Interviewer: What is the target?

Designer: Region 4 of sigma-70 from Branchiibius hedensis; the sequence here may be one domain of the protein.

Interviewer: These are the sequences we begin with.

Target: MVAAVSTYTAMVTRDGSLWFVDIPEVGIATQVRTLRDVDAMTTEAIALTLDVPPDTVTVHVLIDPGDSVRRHLQAAEQSRKESAEANARAASEVRAAARELAASGATLRDIGRVLNVSHQRAQQLVKG

Starting binder: MDQEFLLKFARKFFRPALSPEEDVERFVRRNSEMFEKVLKESGLSEEEGKKLLLEAIKEMFKQ

In silico complex, binder last:
Amino acid sequence: MVAAVSTYTAMVTRDGSLWFVDIPEVGIATQVRTLRDVDAMTTEAIALTLDVPPDTVTVHVLIDPGDSVRRHLQAAEQSRKESAEANARAASEVRAAARELAASGATLRDIGRVLNVSHQRAQQLVKG
Amino acid sequence: MDQEFLLKFARKFFRPALSPEEDVERFVRRNSEMFEKVLKESGLSEEEGKKLLLEAIKEMFKQ
């Protein structure tokens, strides 16, 4: 007999000192004390409920840390994007400075001295 | 899925946290589809099913 492998989504949220695990596609829920247990606990709960071998069950775990935690994580991501954009602007200005000096006839050695970079890096900024 | 399944599931996959009565309501709310199927297969009323859960959950607090 051919066993069908099915994939289920487990939605995991913090519930006091435990993690609540919701499996809406099967209509059941479970709990784990630590996330290291979530894959096994969820697989066994599904297998028991559907009366199938556990090796026919695959679980996609999604962790929802809650609105407040998510807002902190989103703010951190936004800050990293702003930092990356600021770094990109700085790099663009340094390249513009290198090219302006080159256009005026400055040597790569002099450009490197002004920008505090190696002559090889100065060449990359001008060529580049 | 019958009443033996319900009790086995609760003992294995549910962790009580509040009080037996509150945890029965938590269990039923969180496993509503499965609970309804168990009631239908077992011929139990909602009240009878909750009574079975209450006894099992009380045992969990003793352990």

Where does the binder sit?

Designer: Across a target helix bearing M41, E44, A45, L48 and T49, and neighbouring strands that include D15, L18, F20 and G27 through Q31. The binder's first helix faces the target helix, while its loops and other helices meet the strands. Every structure and outcome here is a prediction, with no measurement behind it.

Interviewer: What happens with S to K at position 32 and L to M at 44?

Designer: Predicted binding is improved, and this variant becomes the reference for comparison. The contacts don't explain why. Binder position 32 only grazes target G27 with either side chain, and position 44 has no lasting contact before or after.

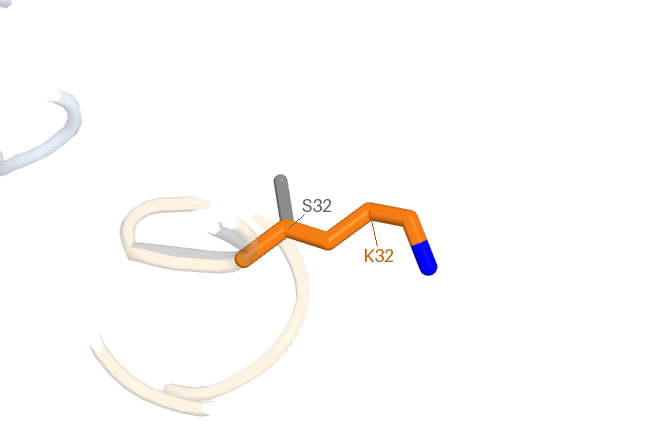
The S to K change at binder position 32, with no target residue near enough to draw; close-ups show old side chains in gray, new ones in orange and target residues in blue. Only one of the repeated predictions is pictured each time, with dashes for its possible hydrogen bonds; a bond that most other predictions lack is treated as absent in the text.

Interviewer: And N to W at position 31?

Designer: It ranks far worse, so the reference stays. Binder N31, in a loop, rests against target I28 and hydrogen-bonds to the backbone of A29. With tryptophan, the binder cannot be placed reliably. A bulky ring probably fits poorly where a small amide meets the strand.

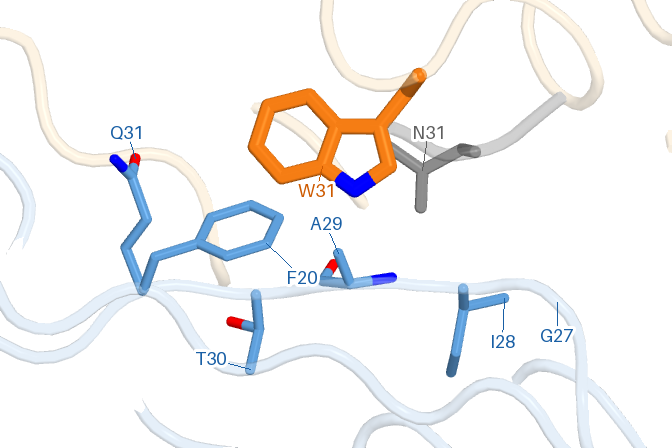
N to W at binder position 31, with target F20 and G27 through Q31.

Interviewer: Suppose we combine F to A at 9, F to M at 14 and E to D at 33.

Designer: Predicted binding is reduced, and the changes are dropped. Binder F9 covers target I28 and L48, whereas alanine just brushes L48. Position 14 stays marginal, and the shorter D33 loses contact with target G27. The binder also shifts, drawing its F13 off target E44 and L48. Lost hydrophobic packing is plausible as a cause, but no change is isolated.

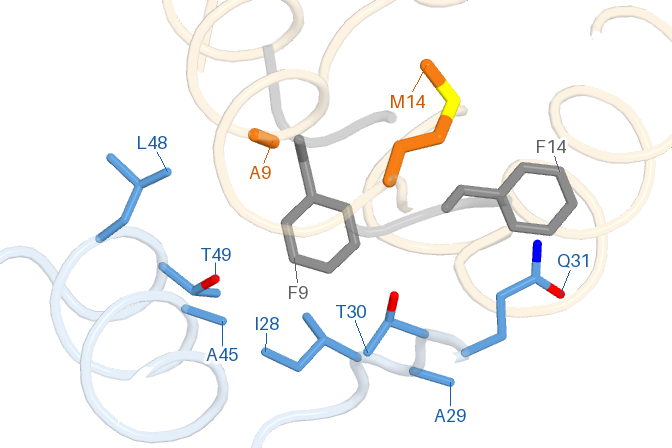
F to A at binder position 9 and F to M at 14, with target I28 through Q31, A45, L48 and T49.

Interviewer: What about F to V at 9 with N to Y at 31?

Designer: This variant ranks far worse and is set aside. Both original residues touch target I28, and without them no dependable arrangement emerges. Tyrosine may crowd the strand, as suspected for tryptophan, though the smaller valine could also contribute.

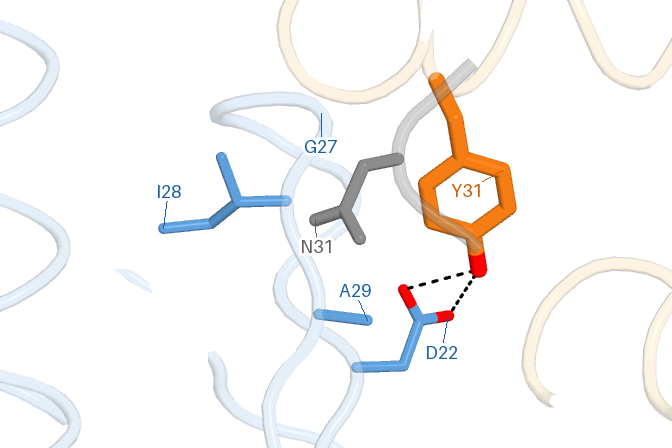
N to Y at binder position 31, with target D22, G27, I28 and A29.

Interviewer: How do M to F at 1, F to A at 5 and E to L at 33 fare?

Designer: Worse than the reference, which stands. Alanine gives up the contact binder F5 makes with target L48 and T49. The new F1 reaches those residues instead, and L33 still lies against target G27. A ring at the flexible chain end may be a poor substitute for one held on a helix, though the changes can't be separated.

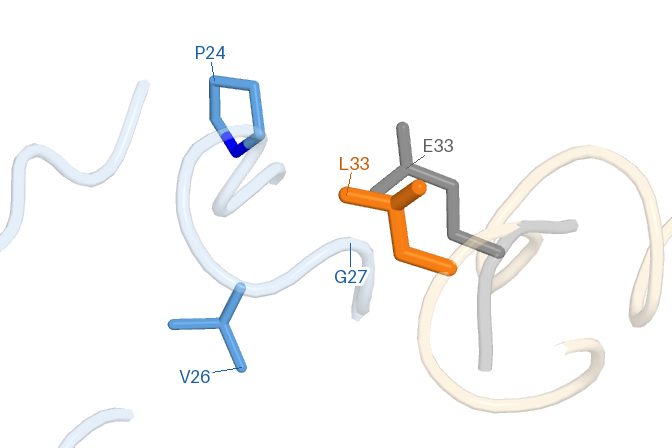
E to L at binder position 33, with target P24, V26 and G27.

Interviewer: Take F to W at 9 and M to R at 34.

Designer: Predicted binding is greatly reduced, so neither is kept. Binder F9 and M34 both lean on target I28, and the variant has no trustworthy placement. A larger ring or a charge could each disturb that hydrophobic cluster.

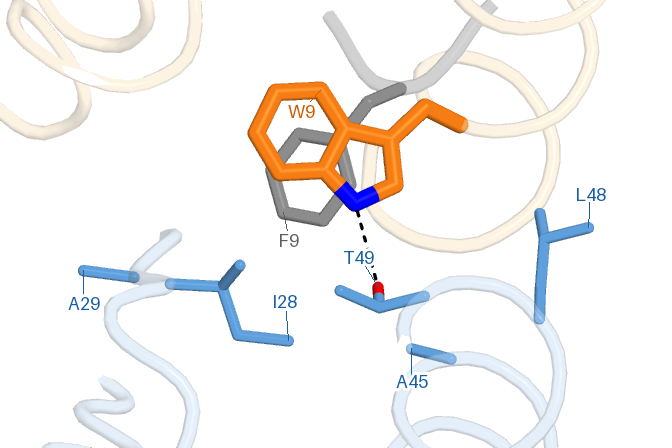
F to W at binder position 9, with target I28, A29, A45, L48 and T49.

Interviewer: And M to T at 1 with F to N at 13?

Designer: The pair ranks far worse and is discarded, with the binder's position left uncertain. In the reference, binder F13 spreads over target M41, E44, A45 and L48 while hydrogen-bonding through the backbone to T30. M1 only skims target T49, so I suspect the small, polar asparagine matters more.

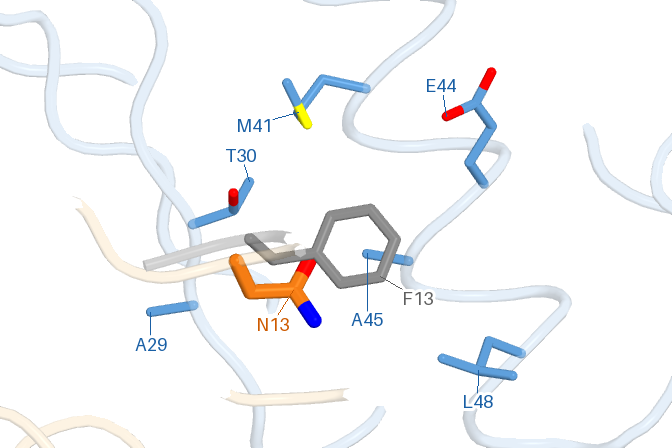
F to N at binder position 13, overlaid on the earlier design's pose, with target A29, T30, M41, E44, A45 and L48.

Interviewer: What comes of R to Q at 15, A to E at 17 and E to R at 33?

Designer: Predicted binding is improved, making this the new reference. Binder R33 keeps the contact with target G27 and adds a hydrogen bond to the backbone of P24. Binder Q15 still meets target Q31 but loses arginine's backbone bond there and its contact with L18, which E17 now lightly touches. Arginine's long reach at 33 may help, though the gain belongs to the set.

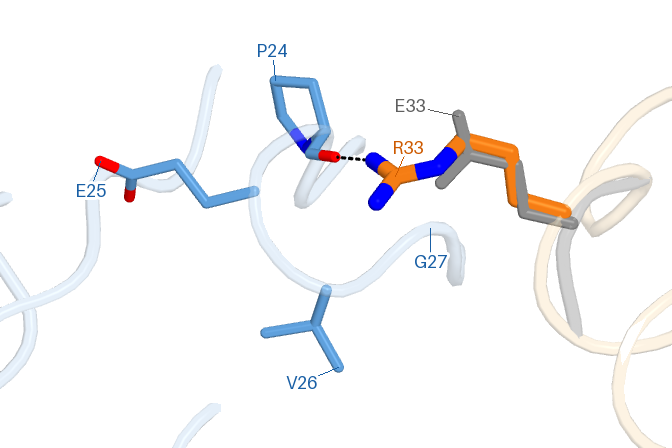
E to R at binder position 33, with target P24 through G27.

Interviewer: What if Q goes to E at 3, Q to R at 15 and R to E at 33?

Designer: That ranks worse, and the reference holds. Binder position 3 has no persistent contact either way. R15 regains target L18 and the backbone bond to Q31, while binder F13 loses its own bond to Q31. E33 lacks the bond to target P24, which fits a useful role for arginine there without proving it.

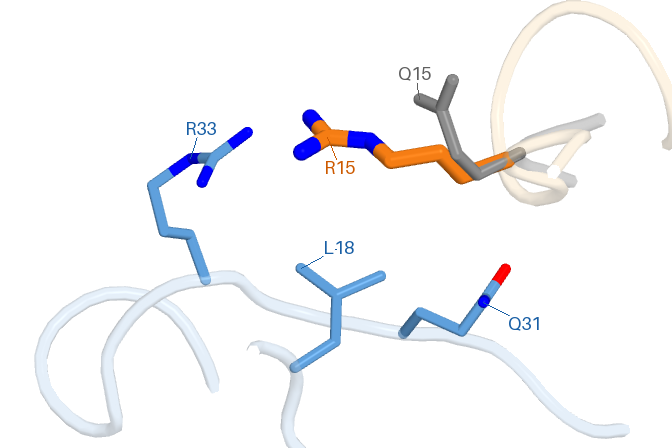
Q to R at binder position 15, with target L18, Q31 and R33.

Interviewer: And R to W at 33 by itself?

Designer: Predicted binding is reduced, so arginine stays. Tryptophan lies against target V26 and G27 but makes no hydrogen bond to P24, and binder F13 again loses its bond to target Q31. This loop seems to favor a flexible hydrogen-bond donor over extra hydrophobic surface.

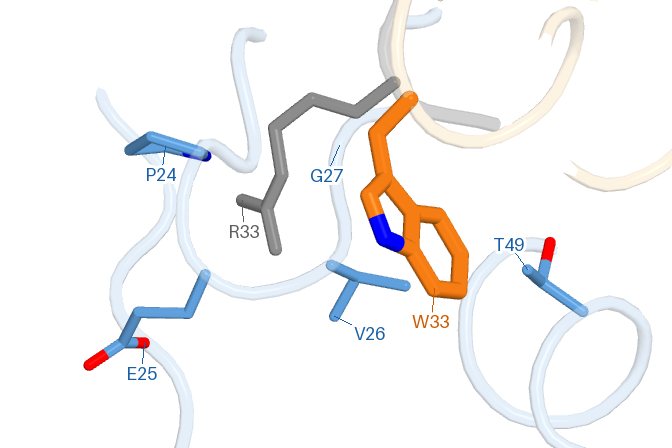
R to W at binder position 33, with target P24 through G27 and T49.

Interviewer: How about Q to I at position 15?

Designer: It ranks better and becomes the reference. Glutamine meets only target Q31, whereas isoleucine nestles against L18, Q31 and the target's R33. It also forms a backbone bond to Q31, as binder F13 loses one. Binder E17 now settles against target L18 and hydrogen-bonds to Q31. The branched, nonpolar side chain probably fills this spot better and may steady the loop.

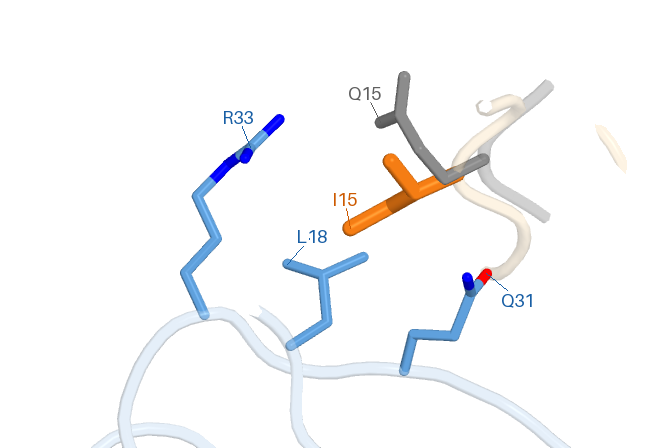
Q to I at binder position 15, with target L18, Q31 and R33.

Interviewer: What does R to K at position 30 do?

Designer: Predicted binding is sharply reduced, and arginine is retained. Binder R30 forms a salt bridge with target D15 and rests on F20. Lysine keeps the F20 contact but loses the bridge, and binder E17 switches its hydrogen bond from target Q31 to S17. Positive charge alone seems insufficient; arginine's reach and broad guanidinium group likely suit the aspartate.

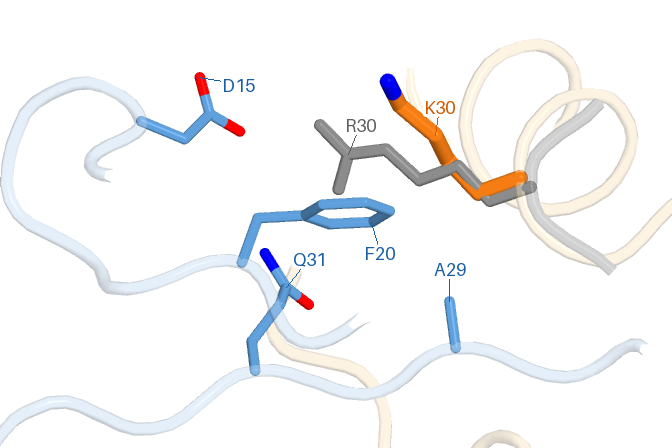
R to K at binder position 30, with target D15, F20, A29 and Q31.

Interviewer: Consider F to K at 13, R to L at 26 and R to H at 30.

Designer: Together they rank far worse and are not adopted. No reliable complex is predicted. The changes remove the binder's ring from the target helix, the arginine that pairs with target D15, and a slight contact between binder R26 and target Q31. Their shares can't be told apart.

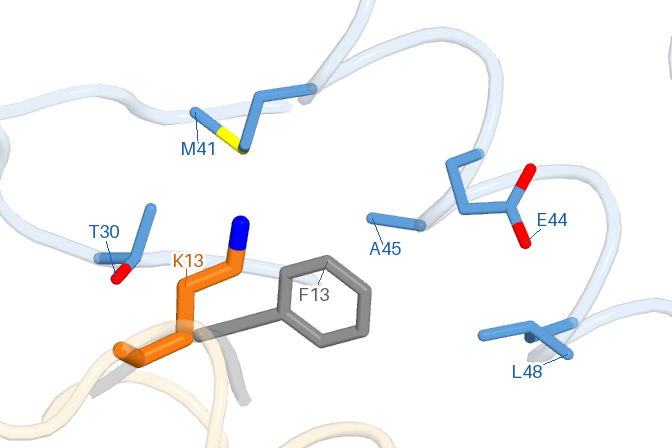
F to K at binder position 13, with target T30, M41, E44, A45 and L48.

Interviewer: And K to R at 8 with N to D at 31?

Designer: The reference stays, because predicted binding is greatly reduced. Binder R8 has less contact with target L48 than lysine does. D31 keeps the I28 contact and the bond to target A29, but binder F13 loses L48 and its bond to T30, and I15 loses its bond to Q31. Other contacts appear without compensating. A negative charge against the strand may be costly, though this pair can't establish that.

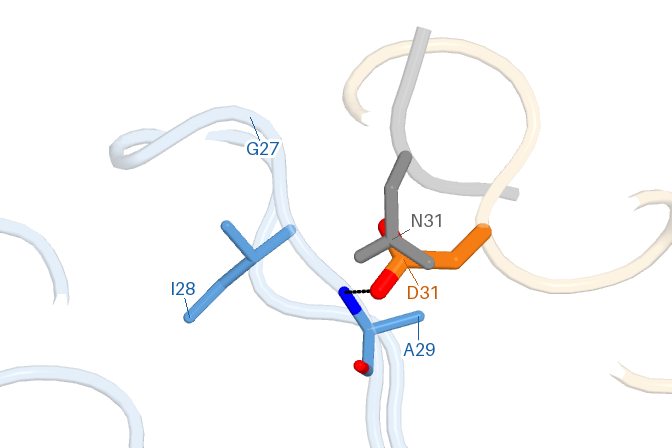
N to D at binder position 31, with target G27, I28 and A29.

Interviewer: What about F to M at 5 and F to Y at 13?

Designer: This variant ranks far worse, and we keep both phenylalanines. Binder M5 holds target L48 but loses T49, which M1 picks up. Y13 retains phenylalanine's contacts, so these hardly explain such a drop. Burying the hydroxyl might be unfavorable, but the change at 5 could also be responsible.

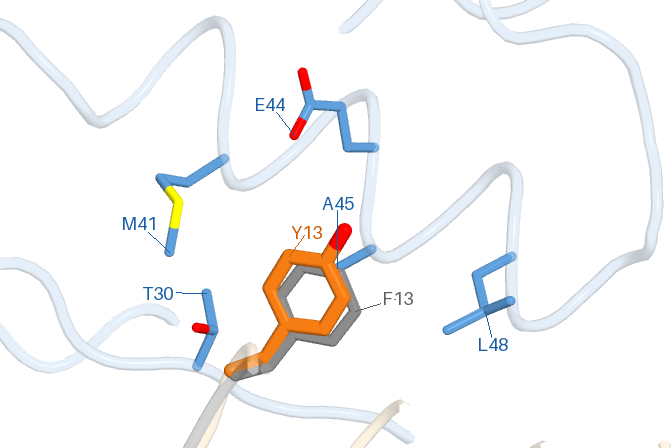
F to Y at binder position 13, with target T30, M41, E44, A45 and L48.

Interviewer: And F to L at 13 alone?

Designer: Predicted binding is much reduced, leaving the reference in place. Leucine touches target M41 and A45 but misses E44 and L48, and its backbone bond moves from T30 to Q31. Binder I15 and E17 lose their bonds to Q31. Hydrophobicity alone appears inadequate; the ring's size and flat shape probably matter.

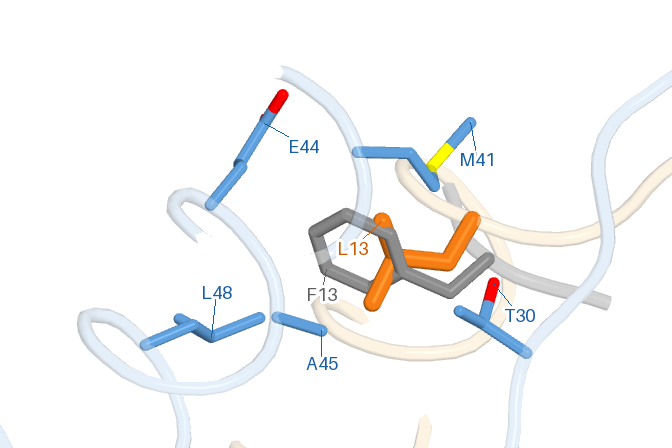
F to L at binder position 13, with target T30, M41, E44, A45 and L48.

Interviewer: Which design comes out best overall?

Designer: The variant that introduces I15. It ranks far better than the start and has a confidently predicted interface. Its cumulative changes are R to I at 15, A to E at 17, S to K at 32, E to R at 33 and L to M at 44.

Final binder: MDQEFLLKFARKFFIPELSPEEDVERFVRRNKRMFEKVLKESGMSEEEGKKLLLEAIKEMFKQ

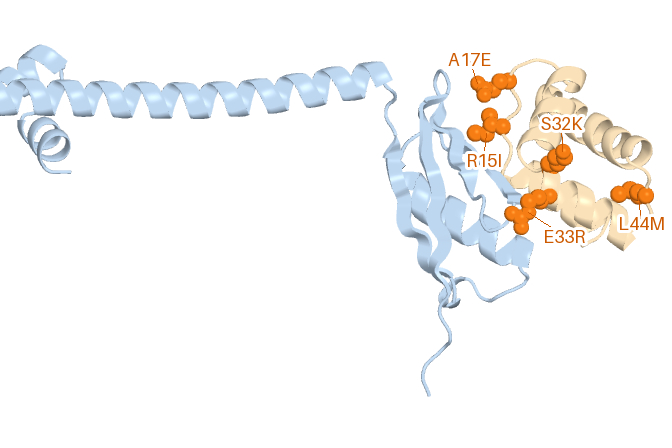
The whole final complex, with the target pale blue, the binder pale orange and side chains that differ from the start as orange spheres.

Interviewer: So what does this target want from a binder?

Designer: The predictions favor phenylalanine at binder position 13, covering target M41, E44, A45 and L48. Around it, they support keeping F5, F9 and M34 against the target's I28, L48 and T49, although those positions change only in combinations.

Along the strands, they favor isoleucine at binder position 15 against target L18 and Q31, arginine at 30 for target D15, and a small, neutral asparagine at 31 for the backbone of A29. Arginine at 33 suits the backbone of target P24. Binder E17 is less certain, since it bonds to target Q31 but sits near the like charge of D15.

They argue against tryptophan at 31 or 33, lysine at 30 and leucine at 13. Even substitutions that look conservative can be costly in predicted binding when they lose the reach or shape a contact needs.